Side-chain replacements in a minibinder against a Streptomyces peptidoglycan-binding protein

The target was a peptidoglycan-binding protein from Streptomyces.

Target sequence: MKLKLASLGAATLMFSGLGLIAPSTATAATSCASNVAIWKTESTYIQLPTTSGGNITCEMSQGAQGPHVRALQNALNNCYGAGLDADTIFGTKTYNALRDAQAEAGTGDDGIYGPLTRDALEWPRFNKSGYFTGYCAKR

Starting binder sequence: QIYLSKKQLRRARAAMIKLKDPKQRRRQAREIIAIQQGRDDVTEKKIAQLKQVFKDNGVNLDED

Modelled complex:
């Protein structure tokens, strides 16, 4: 049996050390794709970005498009005065507005939306008719 | 029932003024007024002052 290549199997033990290098951090949060209404009272709610499966732990950045981007744009407009078109497109204007809001909220201002930004930002409260009530608070 | 603190009211007015769509600005201004009018502790004088702030910022409350 030529298991001296199995001494390379001892070098293979060094390959099994690969599990110690596994970039579990590379499991960055899933991309946002949708949004959800979360009722805070019987008559008011906030809108948060979600994954397609409804999970609020998600990320988005410049180049994203869809209802999750509008949820963020509405928060930037209503609670941070960004004056965006709320066009569902995460472009340069949305990127700059997000950075400004992140800095105001005292979090990292890299222009990337994620769970830390979700928790640091204030979110607009809407009434049953879908109108912003003027009330902003953290989630 | 939503009660806006002084800080929240100032922020909501400032944000409303920056909205690009004039129809959306008017709708938001009317919502803010309606919320304040629903409070027992807000006088007619304070409502008139709020309306004047909106007019001074170019929000025409008499349009559709």
């Amino acid at each position: 049996m030529k298991l001296k290549l199995a001494s390379l199997g001892a070098a293979t033990l060094m390959f099994s050390g690969l599990g110690l290098i596994a970039p579990s951090t590379a499991t960055a949060a899933t991309s946002c794709a949708s949004n959800v209404a979360i009722w805070k009272t019987e008559s008011t709610y906030i809108q948060l970005p979600t994954t397609s499966g409804g999970n609020i732990t998600c990320e988005m950045s410049q180049g994203a498009q869809g209802p999750h981007v509008r949820a963020l744009q509405n928060a930037l407009n209503n609670c941070y005065g960004a004056g965006l078109d709320a066009d569902t497109i995460f472009g340069t204007k949305t990127y700059n507005a997000l950075r400004d809001a992140q800095a105001e909220a005292g979090t990292g201002d890299d222009g990337i939306y994620g769970p830390l930004t979700r928790d640091a930002l204030e979110w607009p409260r809407f009434n049953k008719s879908g109108y912003f009530t003027g009330y902003c608070a953290k989630r | 029932q939503i009660y806006l603190s002084k800080k929240q009211l100032r922020r909501a007015r400032a944000a409303m003024i920056k909205l690009k769509d004039p129809k959306q600005r008017r709708r938001q201004a009317r919502e803010i007024i309606a919320i304040q009018q629903g409070r027992d502790d807000v006088t007619e004088k304070k409502i008139a002052q709020l309306k004047q702030v909106f007019k001074d910022n170019g929000v025409n409350l008499d349009e559709d």

All structures and binding outcomes here were predicted computationally, and none was measured.

Variant 1. The replacement R27W was made in helix 2 of the starting binder, where the arginine lay against target Y131. Predicted binding trailed that of the starting design by a wide margin. The variant could not be placed reliably on the target, so there were no new contacts to inspect. A rigid indole may have fitted poorly where a flexible chain had followed the tyrosine ring. The starting design was kept.

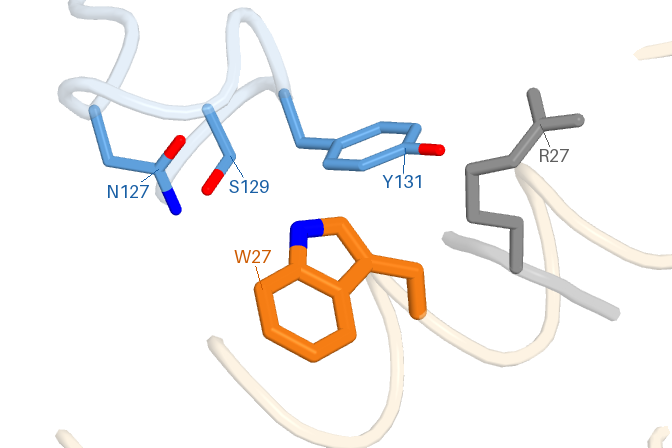
R27W is shown near target N127, S129 and Y131, with the old side chain gray, the new one orange and the target's residues blue. Only one of the repeated predictions is pictured each time, with dashes for its possible hydrogen bonds; the description keeps to bonds found in a majority of the models.

Variant 2. L4Y changed a binder loop residue that rested on target G134 and Y135. The variant's predicted affinity decreased sharply, and no dependable binding geometry emerged. Glycine lets a partner come close to the backbone, so the longer, polar-tipped tyrosine may have lacked room there. L4 stayed.

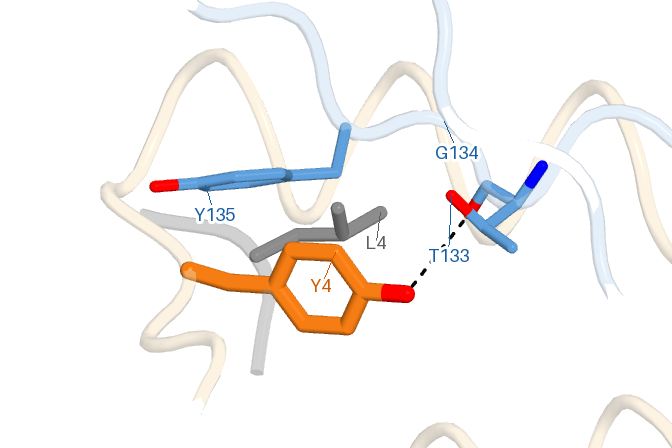
L4Y is shown with target T133, G134 and Y135.

Variant 3. Q28Y replaced a glutamine in binder helix 2 that touched target F132 and hydrogen-bonded to its backbone. This yielded a binder expected to grip far less firmly than the starting design. Its position was uncertain, but tyrosine probably could not reproduce the amide's hydrogen bond in the same space. Q28 was retained.

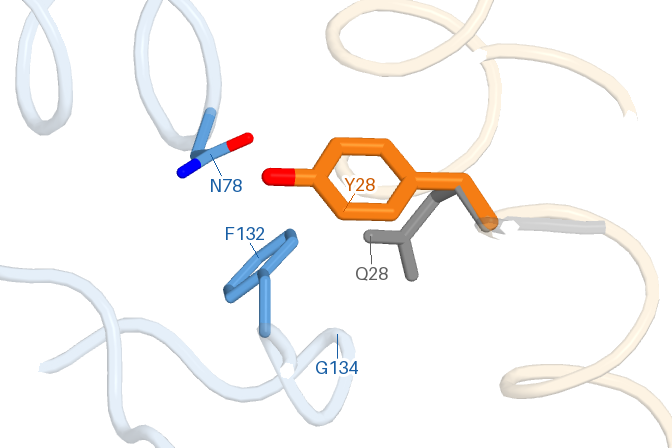
Q28Y is overlaid on the earlier pose beside target N78, F132 and G134.

Variant 4. A15L enlarged a residue of binder helix 1 that sat against target N78. When it was introduced, modelled binding declined steeply, and the complex had no well-defined arrangement. An alanine at an interface often marks a close approach, and leucine may have pushed the surfaces apart. The starting design remained the best design so far.

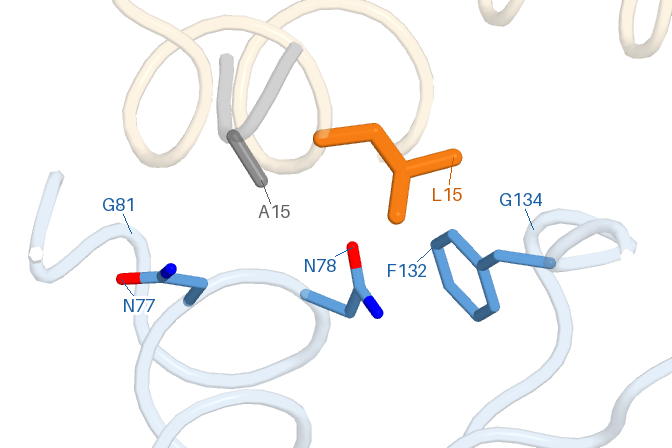
A15L is overlaid on the earlier pose near target N77, N78 and F132.

Variant 5. M16V altered a position in binder helix 1 where methionine had no consistent target contact. The binder's predicted hold on the target was much stronger. V16 now packed against target F132, as did binder A12, while binder I32 met target G134. Binder R11 gained a hydrogen bond to the backbone of target C79, although binder Q8 lost its bond to the backbone of target C136. The compact valine probably let both helices settle closer, which would explain gains beyond the replaced residue. M16V was carried forward.

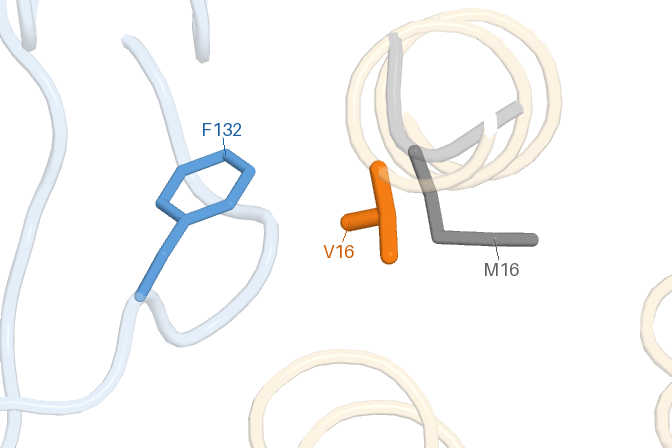
M16V is shown with target F132.

Variant 6. Y3H changed a binder loop residue that had no steady partner on the target. According to the structural model, it greatly decreased binding relative to the M16V design. No trustworthy placement was found, and the contacts did not explain the loss. The M16V design stayed ahead.

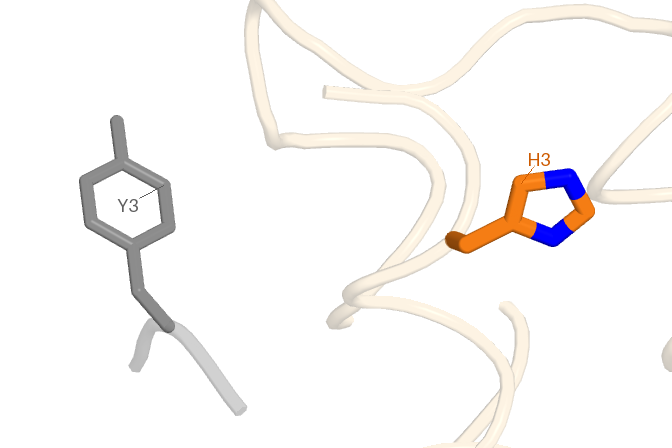
Y3H is overlaid on the earlier pose, with no target residue close enough to draw.

Variant 7. E31W and I35Q were made together in binder helix 2. E31 had hydrogen-bonded to target N127 and touched target Y131, while I35 lay on target T133. Predicted binding fell far behind that of the best design so far, and the binder's orientation was unresolved. Losing a hydrogen-bond acceptor or making a hydrophobic contact polar could each have been costly, but their effects could not be separated. Neither was kept.

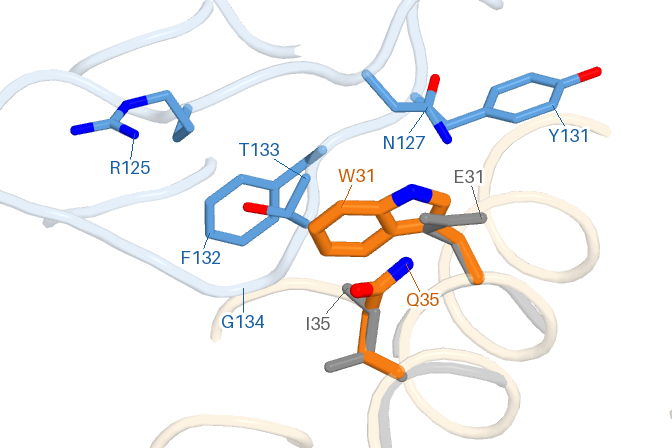
E31W and I35Q are overlaid on the earlier pose near target N127, Y131 and T133.

Variant 8. L19S replaced a leucine in the loop after binder helix 1 that leaned on target N77. Computed affinity dropped markedly, with no reliable complex to examine. Serine was probably too short and polar to supply the same packing; even a polar residue such as asparagine offers surface for a leucine to cover. L19 stayed.

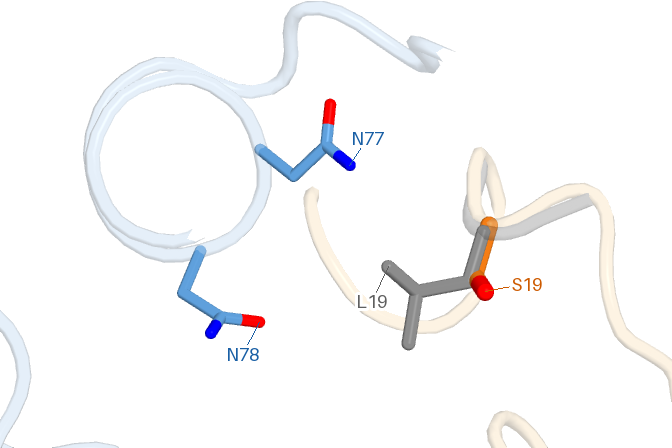
L19S is overlaid on the earlier pose beside target N77 and N78.

Variant 9. K18S shortened a lysine in binder helix 1 that reached target G81. The resulting binder was predicted to grip less firmly than the best design so far, a clear loss though milder than the earlier ones. S18 made no lasting contact, and the binder sat differently on the target. Lysine's long carbon chain may have provided reach that serine lacked. K18 was retained.

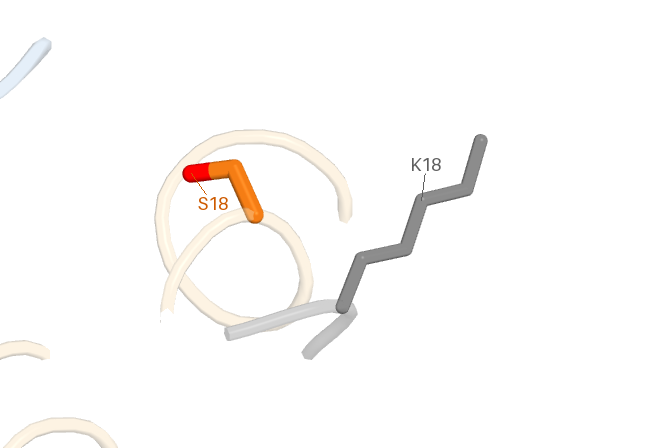
K18S is shown with the old binder laid onto the variant's pose and no target residue close enough to draw.

Variant 10. R27I put a branched hydrophobic residue in binder helix 2, where arginine still contacted target Y131. With this replacement, predicted binding declined heavily, and the binder had no convincing placement. Since tryptophan had also fared badly here, the position seemed to favor arginine's flexibility or charge over plain hydrophobic surface. R27 was kept.

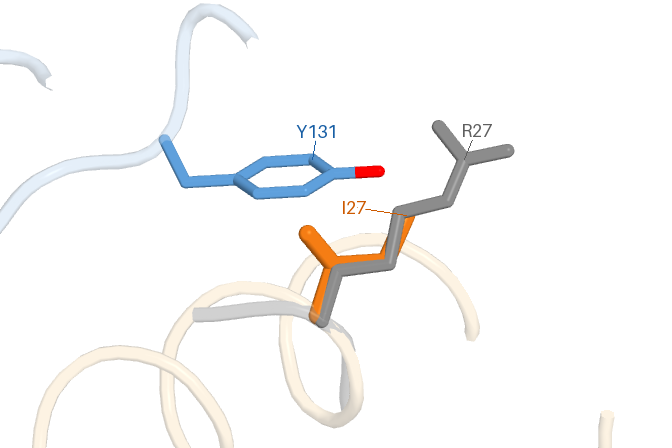
R27I is overlaid on the earlier pose beside target Y131.

Variant 11. Q8A trimmed a glutamine in binder helix 1 that by now only brushed target G134, Y135 and C136. The modelled hold was much weaker than that of the best design so far. A8 merely grazed target G134, and the binder adopted a different orientation. The glutamine may have helped position the helix, although its faint contacts did not account for so large a loss. The replacement was dropped.

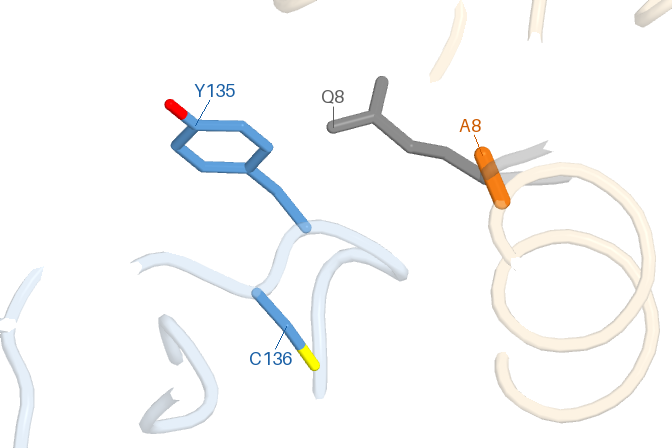
Q8A is shown with target Y135 and C136.

Variant 12. Q8F placed an aromatic ring at the same binder position, where glutamine lightly met target G134, Y135 and C136. In the structural model, it decreased binding severely and left the docking uncertain. With both a smaller and a larger nonpolar residue disfavored, glutamine's polarity or particular shape probably mattered. The M16V design remained the best design so far.

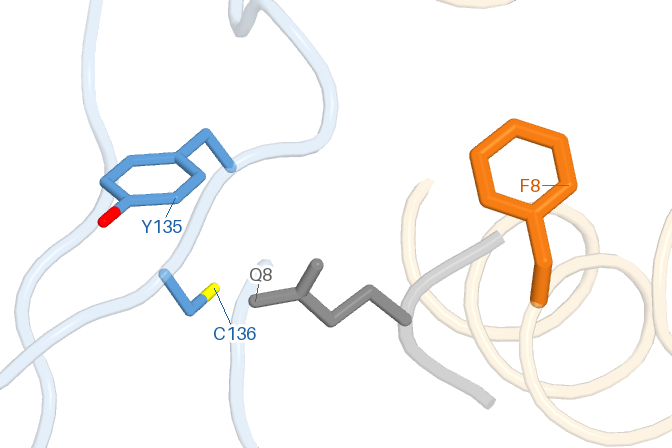
Q8F is overlaid on the earlier pose beside target Y135 and C136.

Variant 13. I2Q changed a loop residue near the binder's N terminus that nestled against target T133 and Y135. Predicted binding lagged far behind that of the best design so far, and no new contacts could be assigned with confidence. An amide was probably a poor substitute for hydrocarbon beside the tyrosine ring, since burying it means giving up hydrogen bonds to water. I2 stayed.

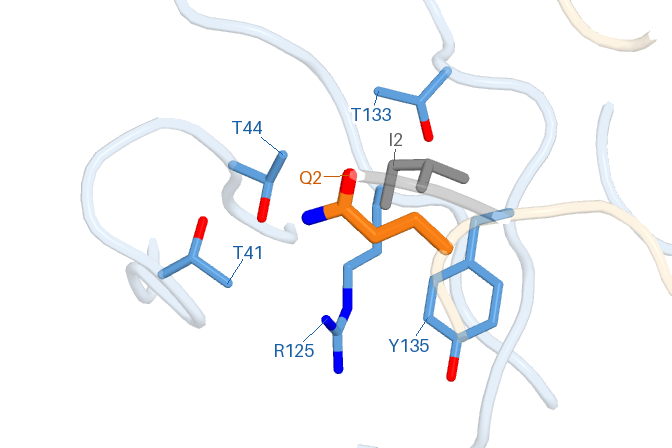
I2Q is shown near target T44, T133 and Y135.

Variant 14. Y3H, in the binder's opening loop, was combined with Q24L in helix 2. Neither original residue had a persistent target contact. Predicted affinity increased greatly over that of the M16V design. H3 still had no steady contact, but L24 packed against target Y131. Binder Q28 gained a hydrogen bond to target N78, and binder R11 switched its salt bridge from target E122 to target E104. Because Y3H alone had done badly in the same background, Q24L was the likely source of the gain, plausibly by covering the tyrosine ring with a nonpolar side chain. Q24L was never tried alone, however, and both replacements were carried forward.

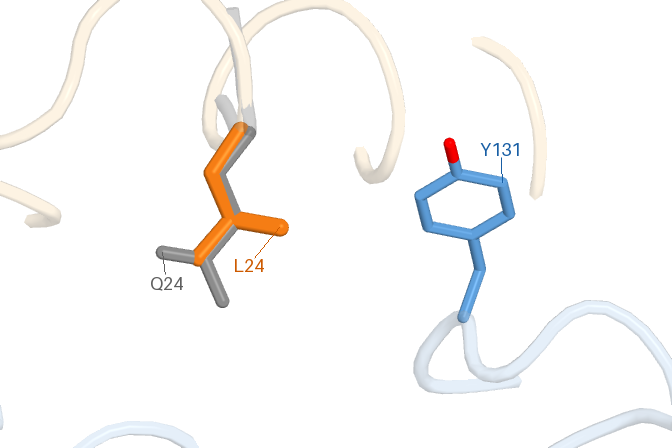
Q24L is shown with target Y131.

Variant 15. A12I added bulk in binder helix 1, where alanine fitted against target F132 and G134. When it entered the new best design so far, computed binding declined sharply, leaving no credible bound arrangement. As at binder position 15, there was probably room for little more than a methyl group. A12 was retained.

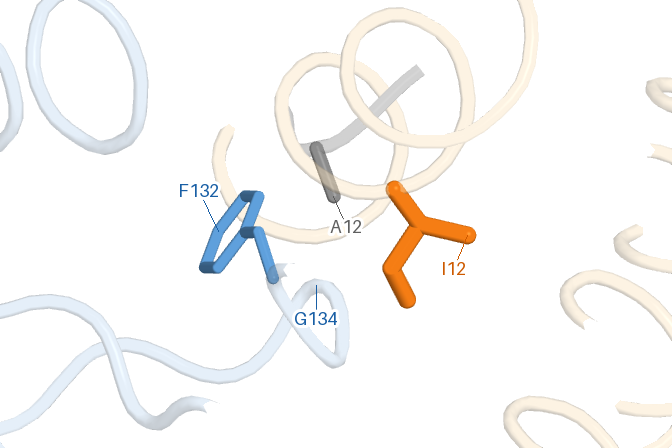
A12I is shown with target F132 and G134.

Variant 16. Q8F in binder helix 1 was paired with L24V in helix 2. Q8 had rested on target Y135, and L24 on target Y131. The binder's predicted hold was far weaker. F8 touched target G134 and Y135, and V24 still met target Y131, but the binder as a whole had shifted, so keeping the same neighbors did not mean keeping the same fit. Q8F had already been unfavorable alone in an earlier background, and valine's shorter reach may have added to the loss, though their shares were unknown. Neither was adopted.

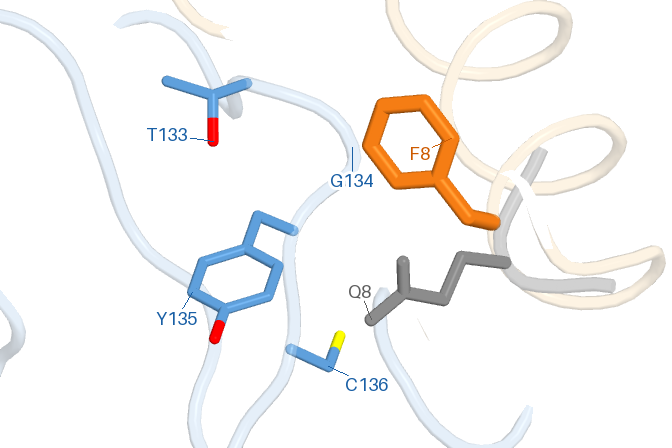
Q8F is shown with target T133, G134, Y135 and C136.

Variant 17. L4D in the binder's opening loop came with E31M in helix 2. L4 had covered target G134 and Y135, while E31 touched and hydrogen-bonded to target N127. According to the structural model, the pair greatly decreased binding, and the binder could not be positioned with confidence. Putting a charge on a nonpolar contact and removing a hydrogen-bonding carboxylate were both plausible causes, but neither was isolated. Both replacements were discarded.

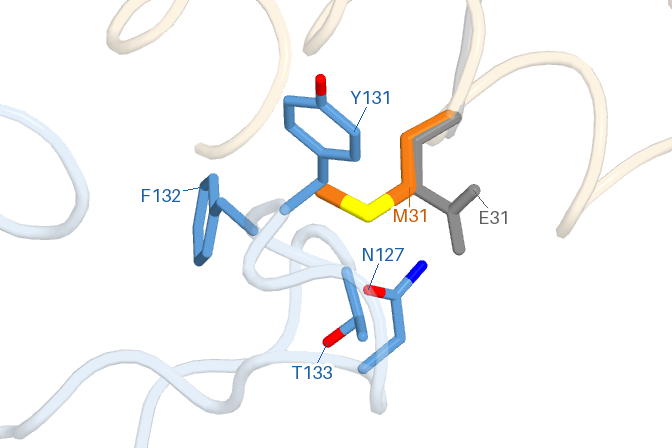
E31M is overlaid on the earlier pose near target N127, Y131, F132 and T133.

The best design overall was variant 14, which carried Y3H, M16V and Q24L and was predicted to bind far better than the starting design.

Final binder sequence: QIHLSKKQLRRARAAVIKLKDPKLRRRQAREIIAIQQGRDDVTEKKIAQLKQVFKDNGVNLDED

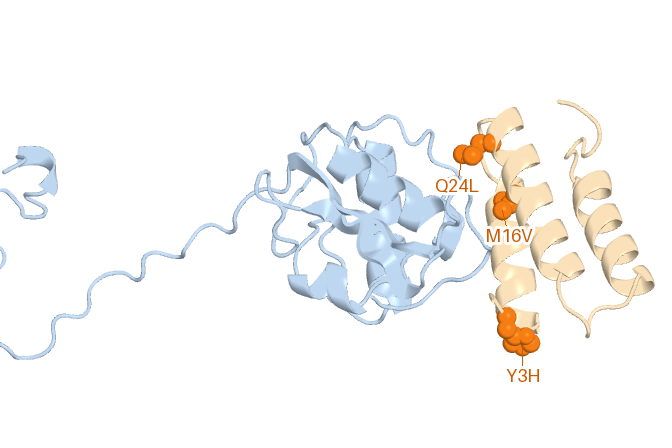
The whole final complex is shown with the target pale blue, the binder pale orange and the side chains that differ from the start as orange spheres.

The predictions favored a binder that covered the target loop from Y131 to Y135 with closely fitted, mostly aliphatic side chains. Binder I2 and L4 lay along target T133 to Y135, binder I32 and I35 met target G134 and T133 respectively, and binder L24 joined R27 on target Y131. The large predicted gains came with valine at binder position 16 and with leucine at 24, the latter accompanied by H3. Both arose at positions that had lacked a steady contact. Alanine was preferred at binder positions 12 and 15, while the longer K18 and L19 reached target G81 and N77.

The favored polar contacts ran from binder R11 to target E104 and the C79 backbone, from binder Q28 to target N78 and the F132 backbone, and from binder E31 to target N127. Of these binder residues, only Q28 was replaced on its own, so the need for the other two was less certain.

On the binder, the predictions argued against added bulk at 12 and 15, the aromatic residues tried at 4, 8, 27 and 28, shorter side chains at 8, 18, 19 and 27, and a polar residue at 2. Overall, they rewarded moderately sized nonpolar residues beside the target's aromatic rings, with the close fit around them preserved.